The target was a FAS1 domain of mouse periostin.

Target sequence: GTSIQDFLEAEDDLSSFRAAAITSDLLESLGRDGHFTLFAPTNEAFEKLPRGVLERIMGDKVASEALMKYHILNTLQCSEAITGGAVFETMEGNTIEIGCEGDSISINGIKMVNKKDIVTKNGVIHLIDEVL

Starting minibinder sequence: DEEEKEEELEEFETWAQRKMRRLRKAAKREVKKKKGGGGASEEEVEEAFLRRASSFMRIFRLIYPLLKSA

The predicted pose of the binder on its target:
């Protein structure tokens, strides 16, 4: 099967996030056995960042690592598991609040999920249109 | 370039303020929803806002110095 690492390596629309994963040395970690949930910002999501922000993040391992870890949960959370709003600790250590409004998933009360429930062998990927 | 760096920092601050405003609006909606549409106190909204904003503030604090250093 395909891992999260494999998905990130193959998907051109995630090239900015993949670059952050490489800079932070976390890309290979997403290929290990486990139960991960990844909120993966698309390249469109990164384009919404102010000028210079992406370049500065890519040039700094600490910032890249924090960004990557904030988008990852060490638990499996498909859309059906997220009902009524729940708070999860990210790999970074701080929390995010995930909720549902109809068929939409919100993160910290903001609707940003474009495509949900991309199943891989070691987790689930949700594509988001904003960087958390 | 000093002028370009200042513009980048101003854009980052504007973006951050917009993000914080959106998080506060979301917190207010959540507090109102839990109270069945009744009035939300400023204290309840502030608490809900801070819970949602804590992670964003950490990322902001990591990026802000990178934009100031050239």
């Amino acid at each position: 099967g395909t891992s999260i690492q494999d998905f990130l390596e193959a998907e051109d629309d995630l090239s900015s996030f993949r670059a952050a994963a490489i800079t932070s040395d976390l890309l290979e970690s997403l290929g290990r056995d486990g139960h991960f949930t990844l909120f993966a910002p698309t390249n469109e999501a990164f384009e919404k960042l102010p000028r210079g922000v992406l370049e500065r993040i890519m040039g700094d391992k600490v910032a890249s690592e924090a960004l990557m870890k904030y988008h990852i949960l060490n638990t499996l959370q498909c859309s059906e598991a997220i009902t009524g709003g729940a708070v999860f600790e990210t790999m970074e250590g701080n929390t995010i609040e995930i909720g549902c409004e109809g068929d939409s998933i919100s993160i910290n009360g903001i609707k940003m999920v474009n495509k949900k429930d991309i199943v891989t062998k070691n987790g689930v990927i949700h594509l988001i249109d904003e960087v958390l | 370039d000093e002028e370009e760096k200042e513009e980048e920092l101003e854009e980052f601050e504007t973006w951050a303020q917009r993000k914080m405003r959106r998080l506060r609006k979301a917190a207010k909606r959540e507090v109102k929803k839990k109270k069945g549409g009744g009035g939300a106190s400023e204290e309840e909204v502030e608490e809900a806002f801070l819970r949602r904003a804590s992670s964003f503030m950490r990322i902001f604090r990591l990026i802000y110095p990178l934009l100031k250093s050239a």

All structures and binding effects here were computed, and only experiments could confirm them.

The first variant, E11->M + R29->Y, was classified as affinity-neutral in the prediction, so the starting design remained the current lead. In the binder's first helix, M11 traded a salt bridge to target R51 for packing against target P50 and R51. Y29 gave up the arginine's hydrogen bond to the backbone of target G109. Neither polar link seemed essential.

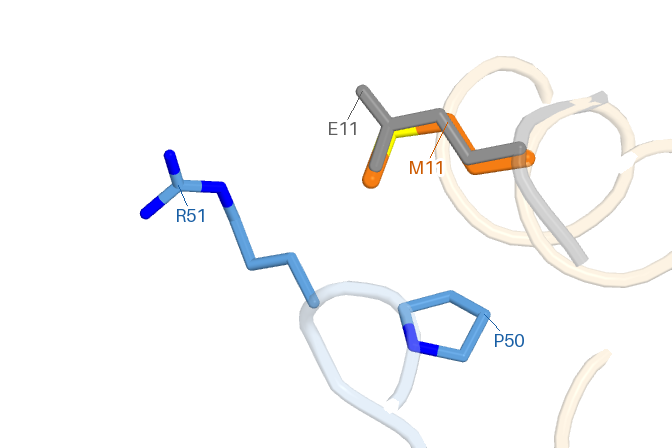
E11->M beside target P50 and R51, with the old side chain gray, the new one orange and target residues blue. These views use one predicted model apiece and draw its polar contacts as dashes; the text follows the consensus of the predictions, so the two can differ.

W15->Y + S55->G was predicted to favor complex formation strongly and became the current lead. Y15 lay against target L49 and P50, as tryptophan had. In the second helix, G55 lost serine's hydrogen bonds to target Y70 and the T95 backbone, while binder S54 gained one to target N94 and binder L62 reached target A63. Removing a side chain may have let this helix settle closer, though neither change was tested alone.

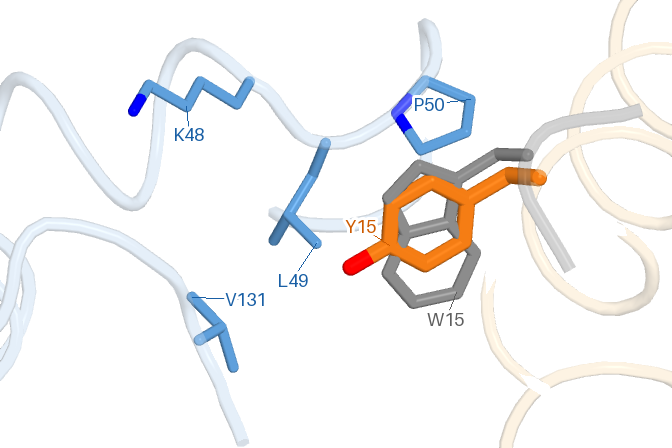
W15->Y with target K48, L49, P50 and V131.

For the R52->K + L67->G variant, predicted binding deteriorated, and the lead was retained. K52 preserved the salt bridge to target E97 and the contacts with target N108. Glycine, however, removed leucine's packing against target V53 and R56 near the end of the second helix, the likelier source of the decline.

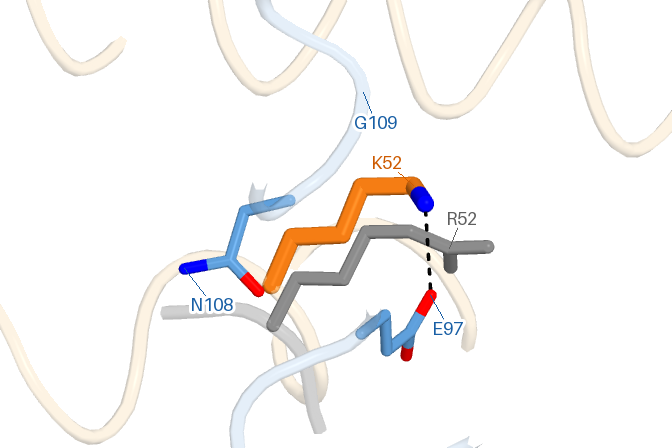
R52->K with target E97, N108 and G109.

With E11->D + R51->S, the binder was expected to track the current lead closely, and neither change was kept. The shorter aspartate still paired with target R51. Binder position 51 lost its contact with target V87 and only grazed target T95, suggesting that its long arginine had contributed little.

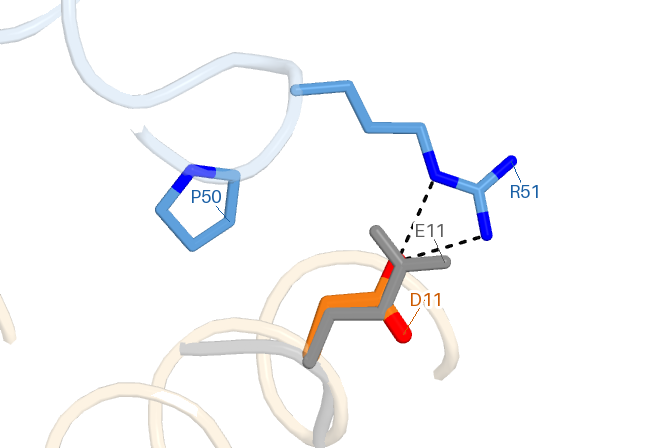
E11->D with target P50 and R51.

Relative to the current lead, E11->Q + Y15->V made the modelled interaction weaker and was dropped. Uncharged Q11 touched target P50 but could not form the salt bridge to target R51. V15 reached target P50 but no longer L49. Since methionine had been tolerated at position 11, losing the aromatic ring at 15 seemed the more plausible cause.

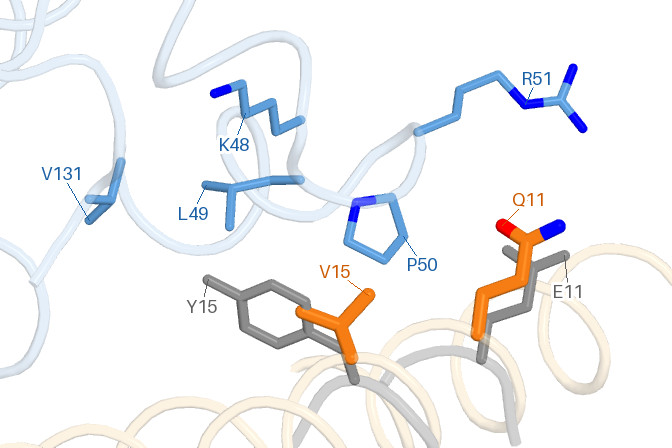
Y15->V and E11->Q with target K48, L49, P50, R51 and V131.

The F12->Y + R52->Y variant looked like a better binder in the prediction and took over as the current lead. Y12 covered target P50 as well as V53. Y52 replaced the salt bridge to target E97 with a hydrogen bond and packing, while staying against target N108. Tyrosine offers both a broad ring and a polar tip, which may have suited this partly charged surface.

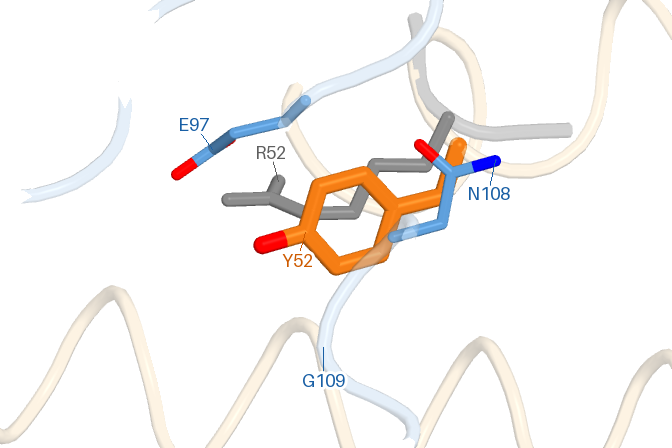
R52->Y with target E97, N108 and G109.

The prediction classified E11->Y + F56->L as strongly affinity-reducing, so the lead stood. Y11 rested against target P50, which glutamate had only brushed, and L56 remained as marginal to target Y70 and L132 as phenylalanine had been. Binder I59 lost contact with target Y70, but the contacts did not clearly explain so large a decline.

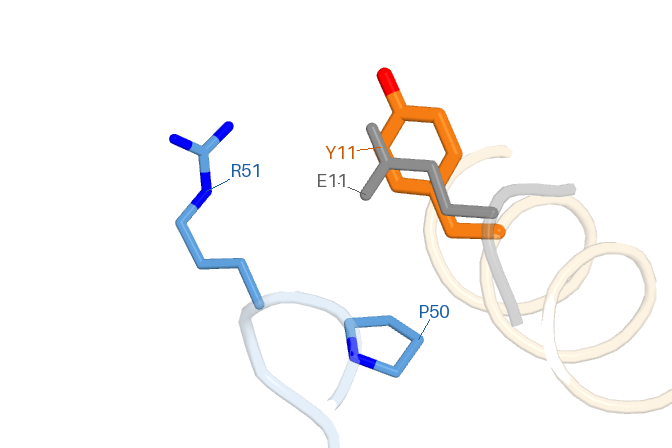
E11->Y with target P50 and R51.

K34->Q + L67->R was computed to disfavor complex formation strongly and was discarded. Q34, in the first helix, lost the salt bridge to target E97. R67 abandoned leucine's place against target G52 and R56, possibly because its positive charge was unwelcome beside that target arginine.

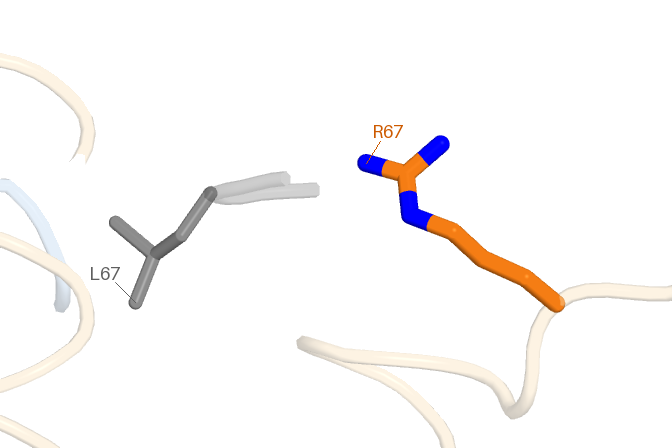
L67->R, with the old binder superimposed on the new pose.

For Y12->W + G55->N, predicted binding deteriorated sharply, leaving the lead in place. W12 retained the contacts with target P50 and V53. N55 pressed against target Y70, which glycine had only skimmed, while binder S54 lost its hydrogen bond to target N94 and binder I59 left target Y70. Together with the earlier serine replacement, this suggested little room for a side chain at 55.

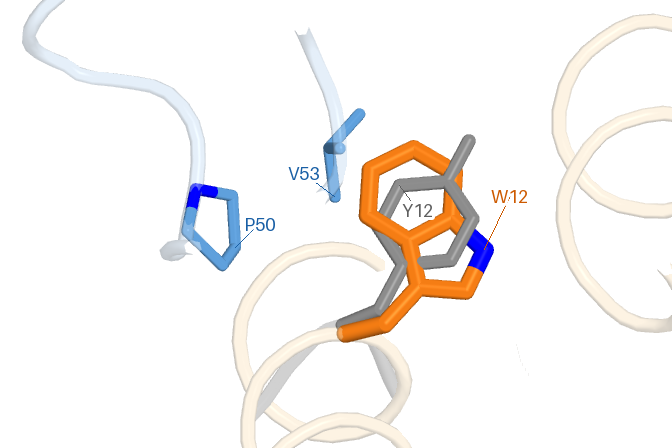
Y12->W with target P50 and V53.

With L62->I + I63->K, the binder was expected to fall far short of the current lead, and the pair was rejected. Binder L62 had lain against target V62 and A63, and binder I63 against target V53 and I57. Neither replacement held a lasting contact. Burying lysine's charge in this nonpolar patch would probably have been costly, although the altered branching at 62 could also have mattered.

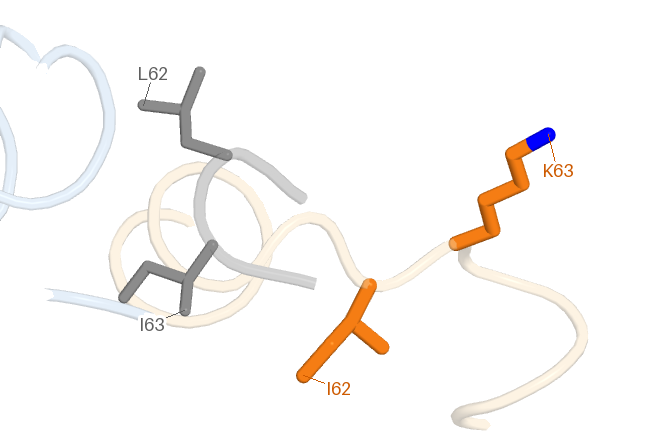
I63->K and L62->I, with the old binder overlaid on the new pose.

Relative to the current lead, L66->I + L67->E made the predicted interaction much weaker and was set aside. Binder L66 had nestled against target R56 and D60, with a backbone hydrogen bond to the arginine, and binder L67 had met target G52 and R56. Both positions disengaged. Even glutamate, which might have paired with target R56, did not stand in for leucine.

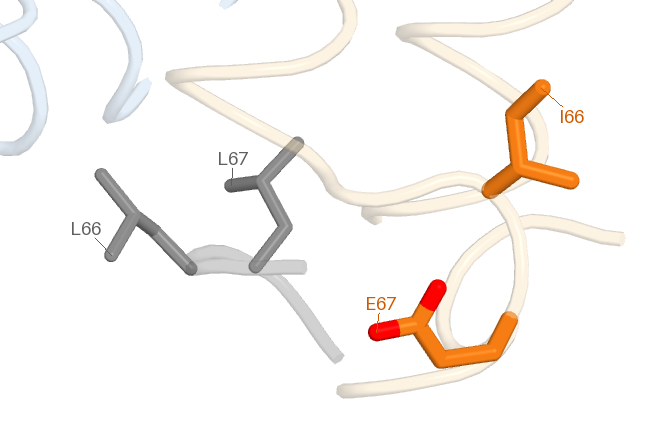
L66->I and L67->E, with the old binder superimposed on the new pose.

The Y12->K + Y52->K variant looked like a far worse binder in the model and was not kept. K12 lost the ring's contacts with target P50 and V53. K52 formed a salt bridge to target E97 and still touched N108, but lost the backbone hydrogen bond there. Complementary charge at one site apparently could not offset the removal of both rings.

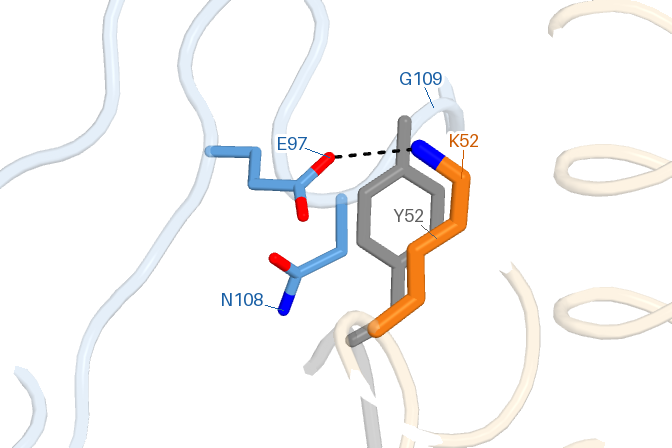
Y52->K with target E97, N108 and G109.

A26->Y + I63->W was classified as strongly affinity-reducing in the prediction and went no further. Binder A26 had sat against target G109, and binder I63 against target V53 and I57. The variant could not be placed reliably on the target, so its contacts were unknown. Crowding by either large ring was a reasonable guess.

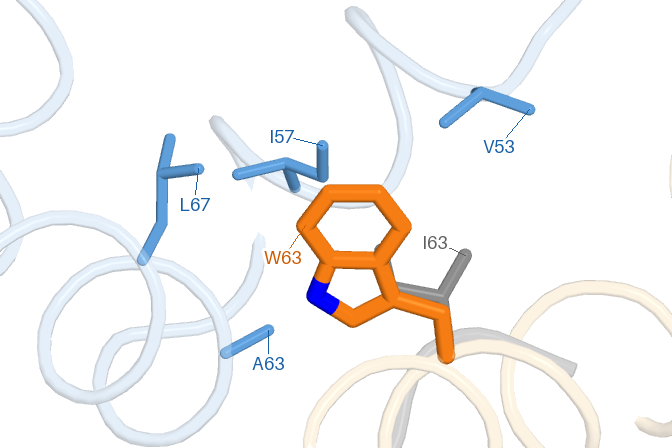
I63->W with target V53, I57, A63 and L67.

Y15->V + L66->Q was predicted to disfavor complex formation heavily, and the lead held. Valine again touched target P50 without reaching L49. Polar Q66 lost leucine's contacts with target R56 and D60, and neighboring binder L67 also came away. The decline exceeded that of the earlier V15 variant, hinting at an added cost at 66, though the backgrounds differed.

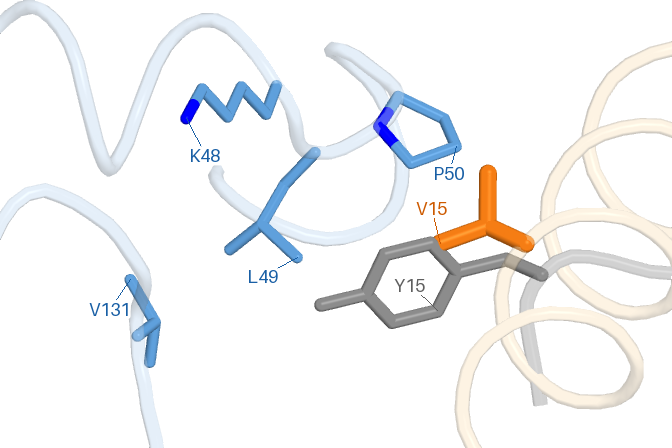
Y15->V with target K48, L49, P50 and V131.

For the S54->A + R58->H variant, predicted binding improved, making it the current lead. A54 exchanged a hydrogen bond to target N94 for packing against it. H58 replaced the salt bridge to target E92 with a hydrogen bond and close contact. Compact side chains may have fitted this stretch of the second helix better, with alanine also favoring helix formation, but their shares could not be separated.

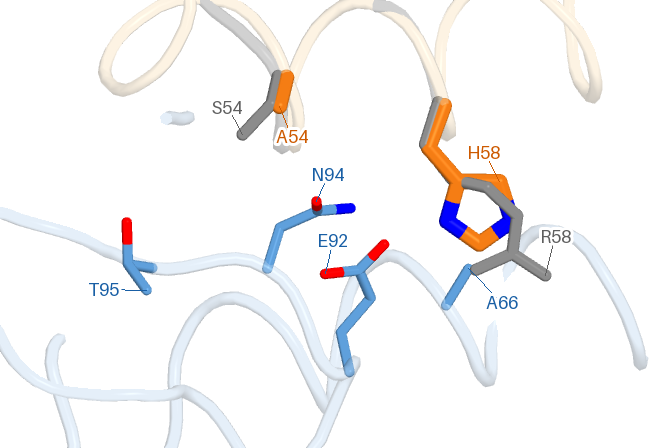
R58->H and S54->A with target A66, E92, N94 and T95.

With Y15->W + Y52->R, the binder was expected to underperform the current lead, so both tyrosines stayed. These changes restored the starting residues. W15 met target L49 and P50 just as tyrosine had. R52 regained its salt bridge to target E97 but lost the packing there and the backbone hydrogen bond to target N108, making position 52 the more visible difference.

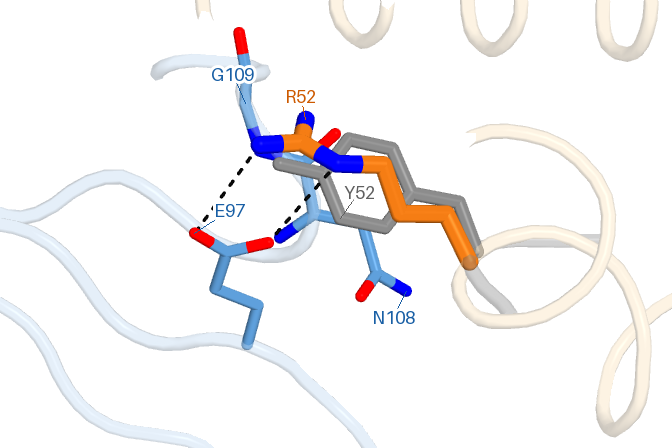
Y52->R with target E97, N108 and G109.

Relative to the current lead, Y12->S + R22->K made the computed interaction far weaker and was not adopted. K22 preserved arginine's contact with target I110 and its salt bridge to target E130. Small S12 left target P50 and scarcely reached V53, and binder L66 slipped away from target R56. The missing ring at 12 was the likelier explanation.

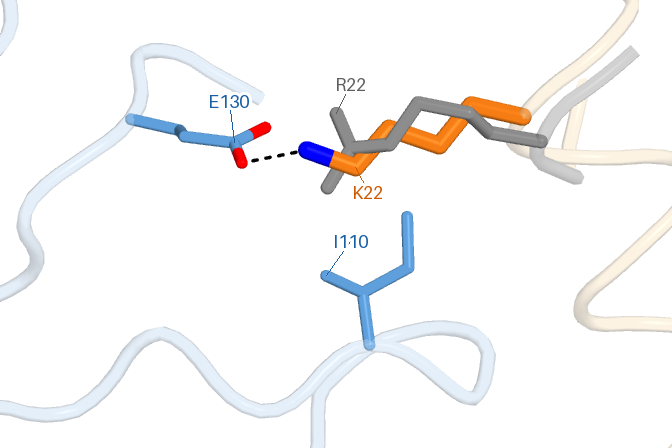
R22->K with target I110 and E130.

The best design overall carried F12->Y + W15->Y + R52->Y + S54->A + S55->G + R58->H. It was predicted to bind far better than the start, with a confidently modelled interface.

Final sequence: DEEEKEEELEEYETYAQRKMRRLRKAAKREVKKKKGGGGASEEEVEEAFLRYAAGFMHIFRLIYPLLKSA

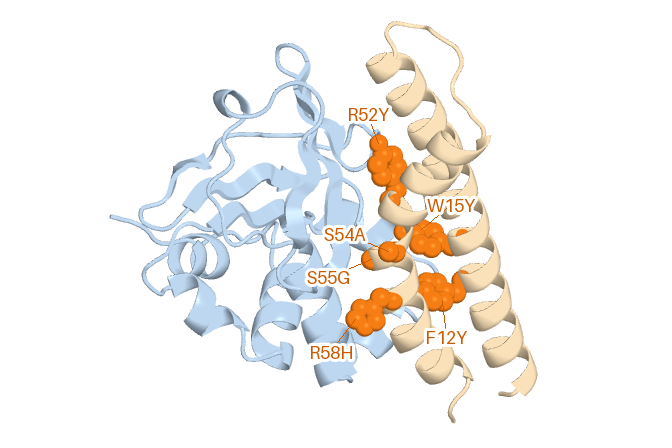
The whole final complex, with the target pale blue, the binder pale orange and side chains that differ from the start as orange spheres.

Because changes came in pairs, the lessons for single positions remained inferences. On the binder's first helix, the predictions favored aromatic rings at 12 and 15, best as tyrosines, covering target L49, P50 and V53. Small A26 fitted against target G109, and K19 and R22 paired with target E130. Positions 11 and 29 appeared more forgiving, as did 51 on the second helix.

Along that second helix, the predictions favored tyrosine at 52 against target E97 and N108, alanine at 54 by target N94, glycine at 55 near target Y70, and histidine at 58 by target E92. Beyond these, they favored keeping the aliphatic run of binder I59, L62, I63, L66 and L67 against the target's helical face, including V53, R56, I57, A63 and A66. They argued against charged or polar residues in that run, against losing the rings at 12 and 15, and probably against added bulk at 26, 55 or 63. Overall, close-fitting side chains fared better in the models than extra salt bridges.